Researcher: The target is a DUF1934 domain-containing protein from Bacillota, and the sequence may be only one domain of it. The binder is a nanobody. What kind of surface does the binder cover? Both chains are numbered straight along the sequence shown.
Target sequence: MTDVRDNIILYITGLHSTGADNDSVEMIHAGRYFSKNGRHYIKYQESLDDGVVTDNMIKISPGEVEIVRKGPVTTSMLFTIGEKNISYYDTPFGSLMMGIDTSDLCITESESEILVDISYAIEMNGSCATQSHVVIKVIDDEKD
Starting binder sequence: EVQLVESGGGLVQAGGSLRLSCVASGITLRDHLLAWYRQPPGNERDWVATILLQNAAYADSVKGRFTVSRDNAKNTLYLQMNSLEPEDTATYYCWDYQTQIWGQGTLVTVSS

Modeller: Mostly the face of a set of strands, with loops around it. The strands offer greasy side chains, among them Met77, Leu96, Met98, Ile122 and Met124, plus the rings of Tyr89 and Tyr120. Charge is sparse but matters: Glu46 and Arg69 on the strands, Asp50 in a loop. Pro92 and Phe93 form another greasy corner. All of this is computed: the structures are models, and each effect comes from comparing how well a prediction model rates the interface before and after a change. Nothing here has been measured.

Researcher: Start with the first binding loop, CDR1. Is the effect of Gly26Glu + Arg30Asn + Asp31Glu on affinity positive, negative, or null?

Modeller: Null, by prediction, so the starting design remains the current lead. The binder's Asp31 hydrogen-bonds to target His16 but sits near Glu46, a like charge. Glu31 gives up His16, packs against Met27 and forms a salt bridge with Arg69, while staying close to Glu46. Glu26 also places a negative charge near Asp50, and Asn30 keeps only a light touch on Met27. The new salt bridge may simply be offset by the lost hydrogen bond and the added repulsion.

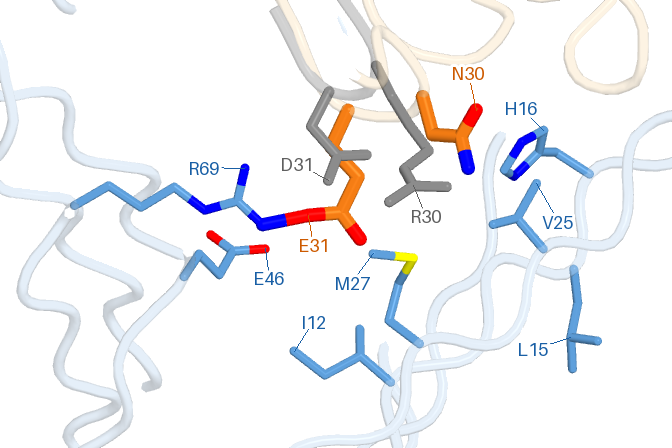
Asp31Glu and Arg30Asn beside target residues His16, Met27, Glu46 and Arg69, with old side chains gray, new ones orange and target residues blue. These views use one predicted model apiece and draw its polar contacts as dashes; some don't hold up in repeat predictions, and the text doesn't count them.

Researcher: After Thr28Val + Arg30Phe + Thr50Ser, does binding to the target go down?

Modeller: No, predicted binding stays level, and the current lead is unchanged. In the lead, Thr28 hydrogen-bonds to Asp50 through its backbone, Arg30 lightly touches His16 and Met27, and Thr50 in CDR2 packs against Met124. The variant has no pose reliable enough to read, so the contacts don't explain the result.

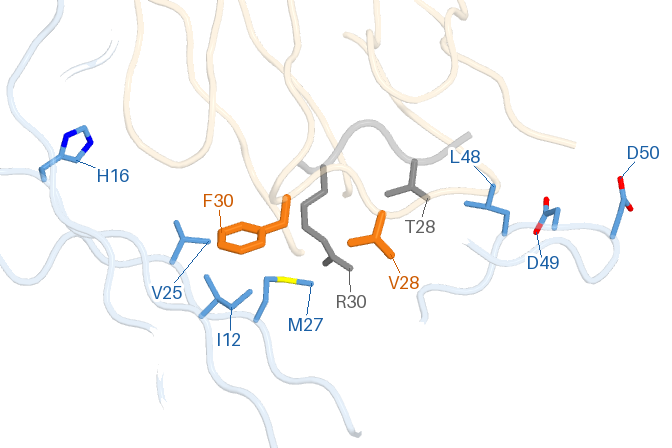
Arg30Phe and Thr28Val near target residues His16, Met27, Leu48 and Asp50.

Researcher: Is Leu33Tyr + Leu53Ile + Asn55Asp something I'd regret ordering, binding-wise? The first is in CDR1, the other two in CDR2.

Modeller: Probably; binding is predicted to get worse, and the current lead stays. Leu33 packs against Tyr89 and Met124, Leu53 against Leu15 and Met77, and Asn55 against Ile122 and Ala129 with a hydrogen bond to Ser132. Tyr33 is bulkier and more polar than the leucine it replaces on a greasy patch, which may hurt. But the variant's pose is uncertain, and the three mutations can't be separated.

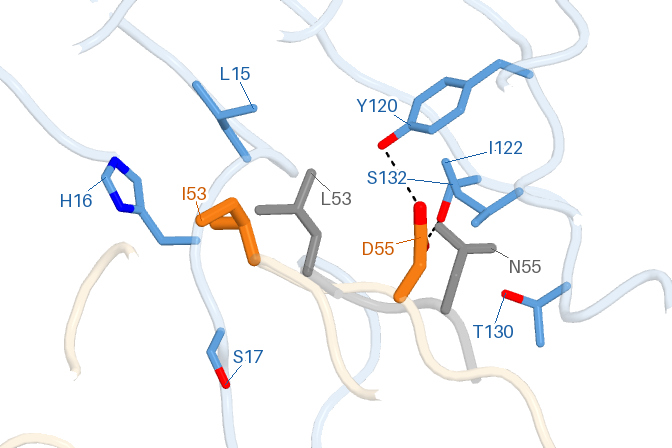
Asn55Asp and Leu53Ile near target residues Leu15, Ile122, Thr130 and Ser132.

Researcher: Is the effect of Thr28Trp + Ala57Leu positive, negative, or null?

Modeller: Positive, by prediction, so both mutations carry into the current lead. Trp28 loses the backbone hydrogen bond to Asp50 and finds no steady partner. Leu57, in CDR2, still packs against Met124, as Ala57 did. The whole pose shifts: Asp31 trades His16 for a salt bridge with Arg69, Leu33 reaches Leu96, and Leu53 reaches Ile122, while framework Trp47 lets go of Leu96 and Asn125. Leucine's larger greasy surface suits Met124, but this pair doesn't show which mutation helps.

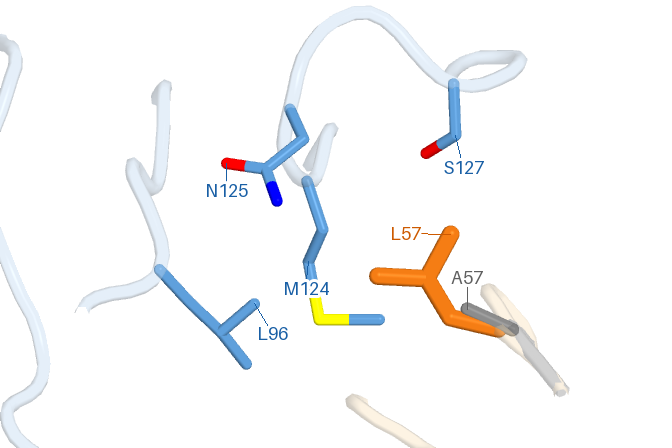
Ala57Leu near target residues Leu96, Met124, Asn125 and Ser127, with the old binder laid onto the new pose.

Researcher: After Trp28Ser + Arg30Gly, does binding go down?

Modeller: No, it is predicted to stay level, and the current lead keeps Trp28 and Arg30. Ser28 only grazes Glu46. Arg30 packs against His16 and Val25, whereas Gly30 makes light contact with Val25 and Met27. The pose moves again: Leu52 gains Met77 but loses Met98 and Met124, and Leu33 loses Leu96. Since Trp28 has no steady contact in this lead, removing it may cost little.

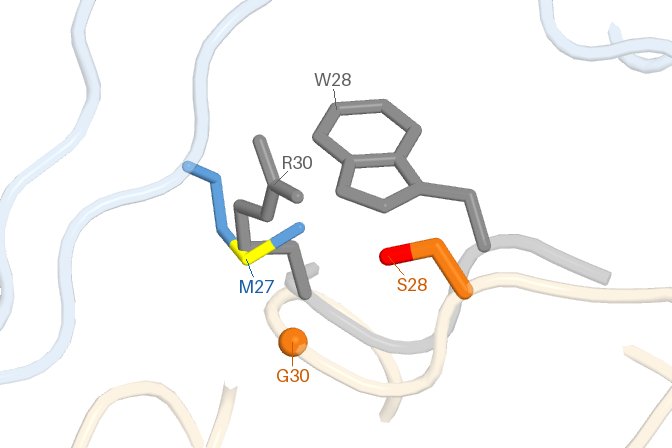
Arg30Gly and Trp28Ser near target residue Met27, with the old binder laid onto the new pose.

Researcher: Is Leu53Gln, on its own in CDR2, something I'd regret ordering?

Modeller: No, it is predicted to improve binding, and Gln53 joins the current lead. Leu53 packs against His16, Tyr120 and Ile122. Gln53 instead hydrogen-bonds to Tyr120 and Ser132. Both of those target residues carry hydroxyl groups, which a polar side chain can pair with and leucine cannot; that is the likely reason. As a single mutation, it takes the credit.

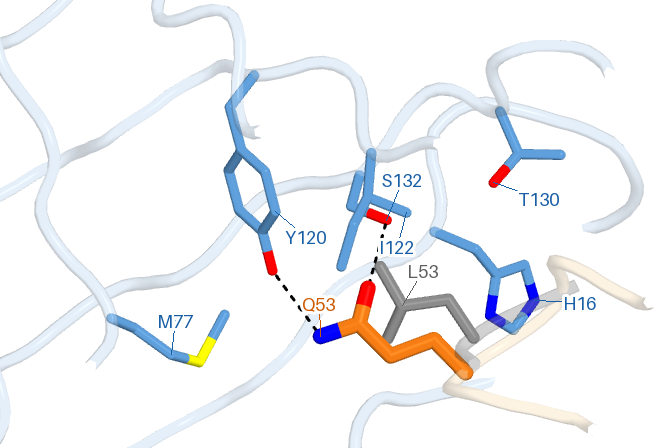
Leu53Gln near target residues His16, Tyr120, Ile122 and Ser132.

Researcher: Is the effect of Asp31Asn + Gln98Asn positive, negative, or null? That pairs CDR1 with CDR3.

Modeller: Negative, and by a large predicted margin, so the current lead stands. Asp31 holds a salt bridge with Arg69, which neutral asparagine can't form. Gln98 only lightly touches Pro72, Val73 and Thr75. Without a dependable pose for the variant, I can't say whether the lost charge is the cause.

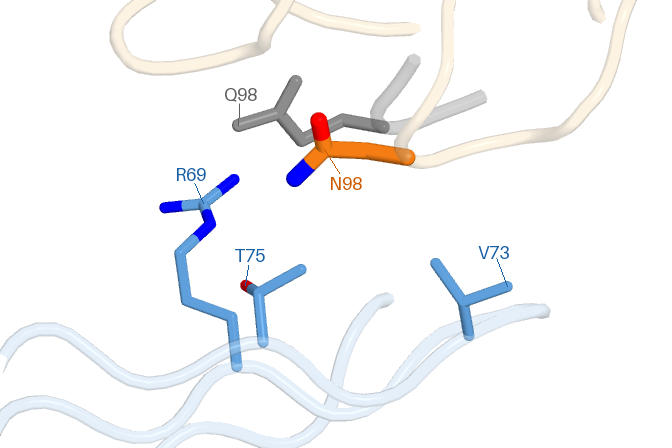
Gln98Asn near target residues Arg69, Val73 and Thr75.

Researcher: After Arg30Ser + Leu57Ile, does binding go down?

Modeller: No, predicted binding stays level, and the current lead is kept. Arg30 packs against Val25, and Ser30 has no steady contact. Leu57 packs against Asn125, while Ile57 spreads light contacts over Leu96, Met124, Asn125 and Ser127. Isoleucine is as greasy as leucine and about the same size, which may be why little changes.

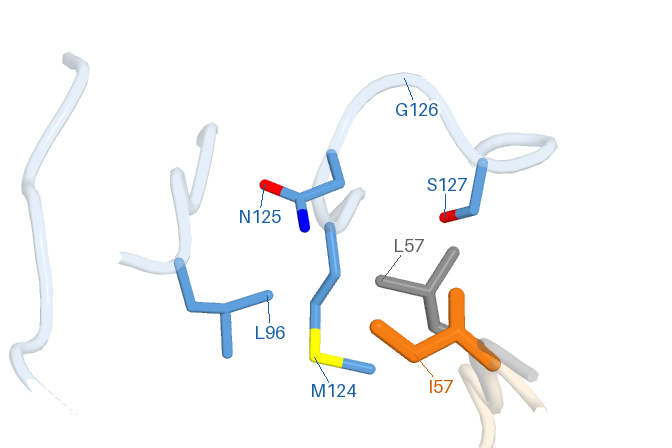
Leu57Ile near target residues Leu96, Met124, Asn125 and Ser127.

Researcher: Is Gln98Asn alone something I'd regret ordering?

Modeller: Probably; predicted binding gets worse, and the current lead keeps Gln98. The residue's own contacts don't explain it: Asn98 lightly touches the same Pro72, Val73 and Thr75. The visible losses are elsewhere, where Thr50 leaves Met124 and framework Trp102 leaves Pro92. Asparagine is shorter than glutamine, and that may disturb the neighbouring fit.

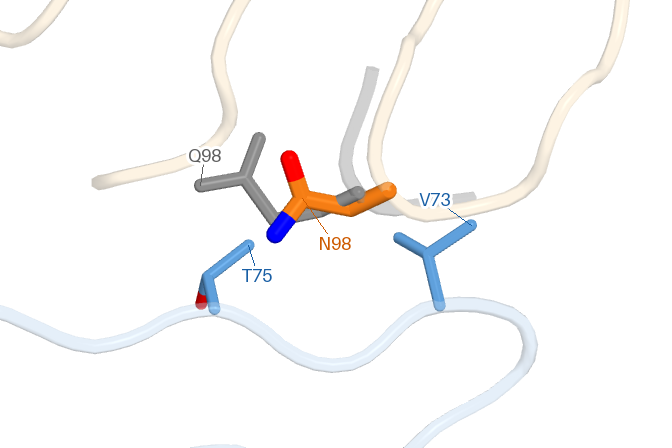
Gln98Asn near target residues Val73 and Thr75.

Researcher: Is the effect of Asp31Asn + Asn55Ala + Gln98Asn positive, negative, or null?

Modeller: Positive, with a large predicted gain, and all three enter the current lead. The surprise is at position 55. Asn55's side chain hydrogen-bonds to the backbone of Ile122 and Cys128 and to Ser127 and Thr130, yet Ala55 merely packs against Ile122. Meanwhile Asn31 packs against Arg69, and Asn98 forms a backbone-to-backbone hydrogen bond with Val73. Gly26 does the same with Val52, and Trp28's side chain now hydrogen-bonds to the backbone of Ser47. Some contacts go too, including Thr50 with Met124.

The Asp31Asn + Gln98Asn pair without Asn55Ala is predicted far worse than its parent, so Asn55Ala is what turns the result around in that setting. Alanine's small size may let the loops settle differently, but the contacts at 55 alone would not have foretold this.

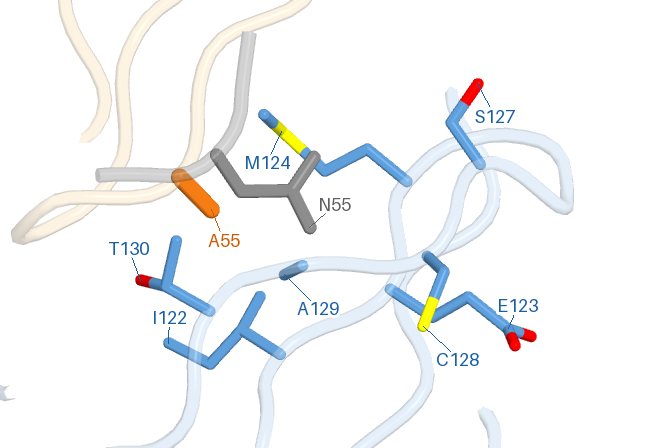
Asn55Ala near target residues Ile122, Met124, Ser127, Cys128 and Thr130.

Researcher: After Ile27Val + Leu57Arg + Trp95Gln, spanning all three loops, does binding go down?

Modeller: Yes, it is predicted to fall a long way, and the current lead stays. Ile27 packs against Val52, Leu57 against Met124 and Asn125, and Trp95 against Thr91 and Pro92. Arg57 puts a charge on a greasy spot and Gln95 removes an aromatic ring; either could hurt. The pose is too uncertain to divide the blame.

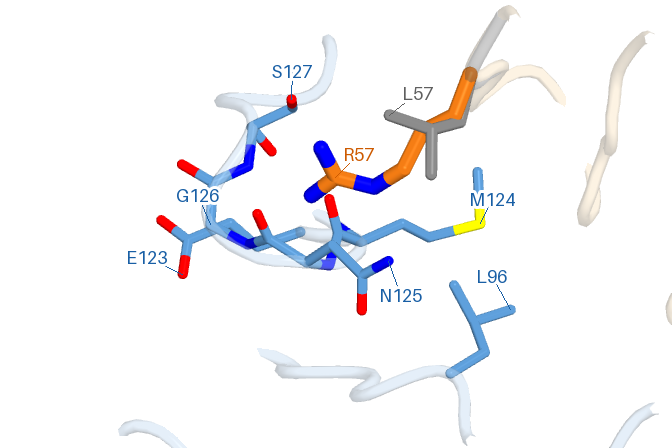
Leu57Arg near target residues Leu96, Met124, Asn125 and Ser127, with the variant laid onto the earlier design's pose.

Researcher: Is Arg30Leu something I'd regret ordering?

Modeller: Probably; the predicted loss is large, and the current lead keeps Arg30. In this lead, Arg30 packs against Met27 and forms a salt bridge with Glu46. Leu30 packs against Val25 and Met27 but has no charge to offer Glu46, the likeliest reason for the drop. Gly26 also loses its hydrogen bond to Val52, and Trp28 its bond to Ser47. Earlier variants that replaced Arg30 came out level, but their parent designs had no such salt bridge.

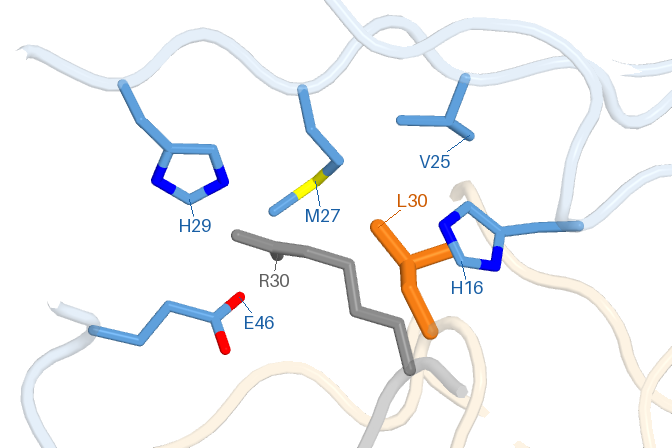
Arg30Leu near target residues Val25, Met27 and Glu46.

Researcher: Is the effect of Trp95Tyr, alone in CDR3, positive, negative, or null?

Modeller: Negative, again by a large predicted margin, so Trp95 stays in the current lead. Trp95 packs against Thr91 and Pro92. Tyrosine is also aromatic, but smaller, and may cover that spot less well. The variant's pose isn't reliable enough to confirm this, though the effect does belong to this one mutation.

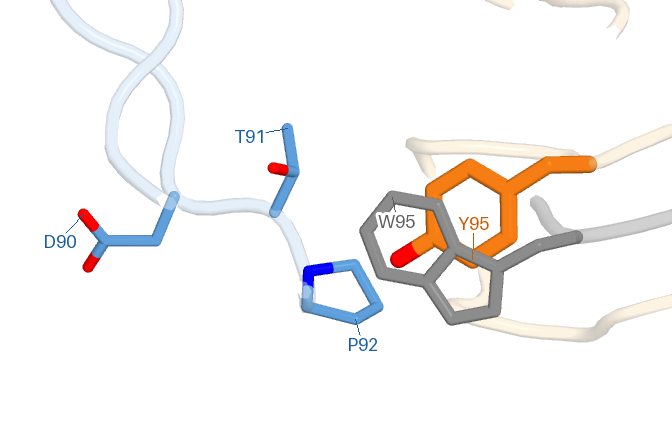
Trp95Tyr near target residues Asp90, Thr91 and Pro92.

Researcher: After Gly26Glu + Ile27Pro + Gln53Phe, does binding go down?

Modeller: Yes, far down by prediction, and the current lead is unchanged. Gly26 gives up its backbone hydrogen bond to Val52, and Glu26 lands beside Asp49, a like charge. Pro27 only grazes target Met27, where Ile27 had packed against Val52. Phe53 still packs against Met77 and Ile122 but loses the hydrogen bond to Tyr120. The pose shifts, and Arg30's salt bridge with Glu46 breaks. Repulsion at Asp49 is one plausible cost among several.

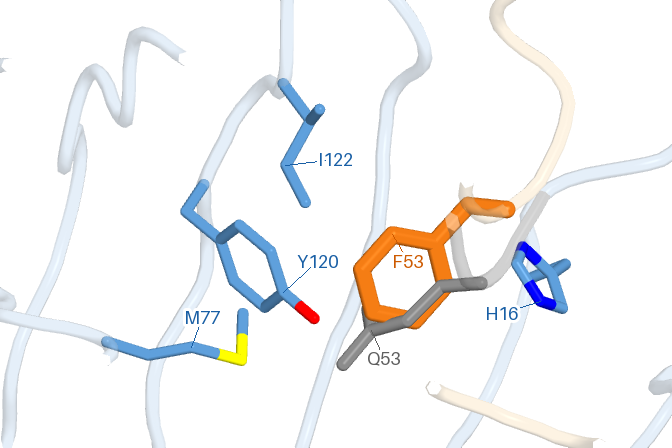
Gln53Phe near target residues Met77, Tyr120 and Ile122.

Researcher: Is Leu33Tyr + Gln54Glu + Trp95Leu something I'd regret ordering?

Modeller: Probably; predicted binding gets much worse, and the current lead stands. Leu33 packs against Tyr89 and Leu96, Gln54 against His16, and Trp95 against Thr91 and Pro92. The new pose can't be trusted, so the shares are unknown. Losing Trp95 is a reasonable suspect, since swapping it for tyrosine alone is already predicted to be costly.

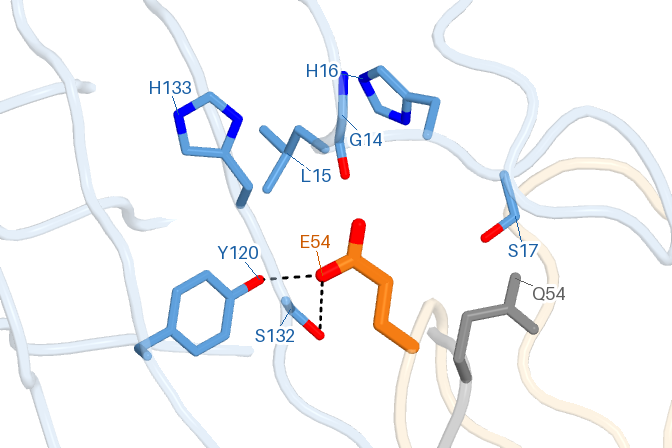
Gln54Glu near target residues Leu15, His16 and Ser132.

Researcher: Is the effect of Gln53Phe + Gln54Gly + Ala56Thr, all in CDR2, positive, negative, or null?

Modeller: Negative, with a large predicted loss, and the current lead is kept. Phe53 holds Met77 but loses Ile122 and the hydrogen bond to Tyr120, which its side chain can't replace; that probably contributes. Gly54 only brushes His16, and Thr56 swaps a light touch on Met124 for nothing steady. The pose also shifts, costing Gly26 its bond to Val52 and Trp28 its bond to Ser47.

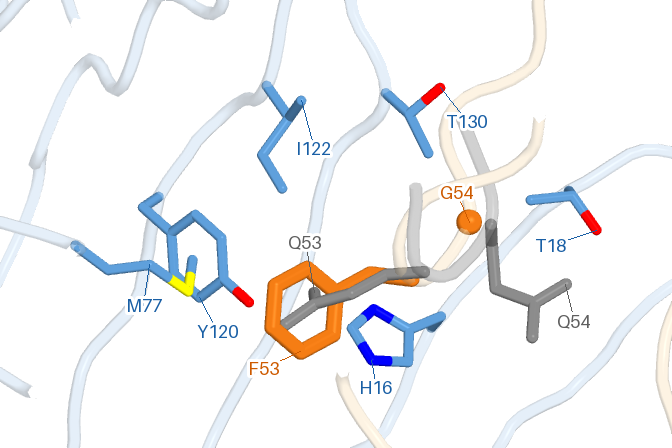
Gln53Phe and Gln54Gly near target residues His16, Met77, Tyr120 and Ile122.

Researcher: After Gly26Val + Trp28Asn, does binding go down?

Modeller: Yes, steeply by prediction, and the current lead holds. Val26 packs against Asp49 in place of Gly26's backbone bond to Val52. Trp28 hydrogen-bonds to the backbone of Ser47 and packs against Leu48, while Asn28 only grazes Met27. Asparagine lacks tryptophan's broad aromatic surface, which may matter now that the loop has a settled partner. Arg30 also loses Glu46, and Asn31 loses Arg69. The two mutations remain unseparated.

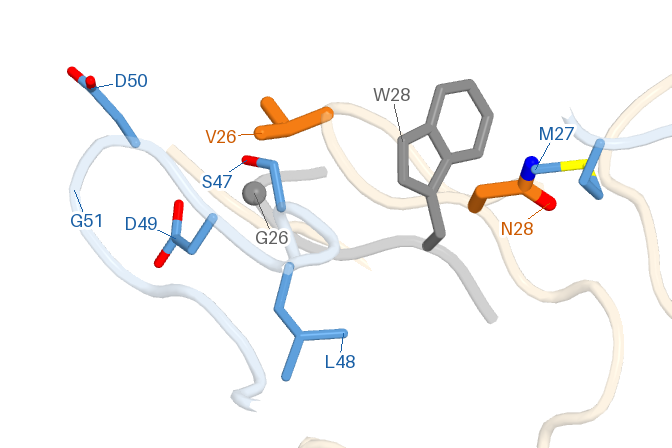
Gly26Val and Trp28Asn near target residues Met27, Ser47, Leu48 and Asp49.

Researcher: So which design finishes best, and what does it carry?

Modeller: The lead that came from Asp31Asn + Asn55Ala + Gln98Asn. Relative to the start it has Thr28Trp, Asp31Asn, Leu53Gln, Asn55Ala, Ala57Leu and Gln98Asn. It is predicted to bind far better than the starting design, with moderate confidence in its interface.
Final binder sequence: EVQLVESGGGLVQAGGSLRLSCVASGIWLRNHLLAWYRQPPGNERDWVATILQQAALYADSVKGRFTVSRDNAKNTLYLQMNSLEPEDTATYYCWDYNTQIWGQGTLVTVSS

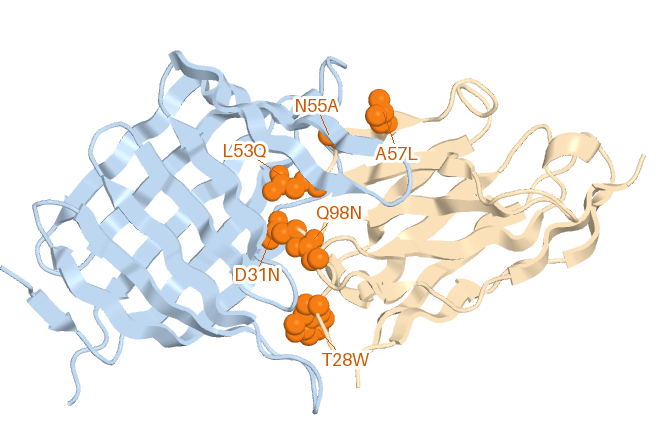
The whole final complex, with the target pale blue, the binder pale orange and the side chains that differ from the start as orange spheres.

Researcher: What does this target want from a binder?

Modeller: The predictions favor a large aromatic at 95, specifically tryptophan, against Thr91 and Pro92. Tyrosine alone fails there, and glutamine and leucine appear only in losing combinations. At 53 they favor a polar side chain that can hydrogen-bond to Tyr120: glutamine beats leucine directly, and phenylalanine appears in two poor variants.

At 30, they favor a positive charge once the pose lets it meet Glu46; before that, the position tolerates change. At 57, a greasy side chain looks suitable beside Met124 and Asn125, with leucine and isoleucine roughly interchangeable, and arginine is suspect. Leucine at 33 also looks worth keeping on its greasy patch, though tyrosine was only tried in company.

Gly26 and Trp28 seem to work together along the loop from Ser47 to Val52, but only in the later pose, and their shares are unresolved. An added negative charge near Asp49 or Asp50 is best avoided, though Glu26 came out level once.

Small alanine at 55 is favored alongside Asn31 and Asn98. Those two asparagines are not general improvements: together without Ala55 they are predicted to do badly, and Asn98 alone also loses. The broader lesson is to match charge with charge and grease with grease, and to retest a position when its surroundings change.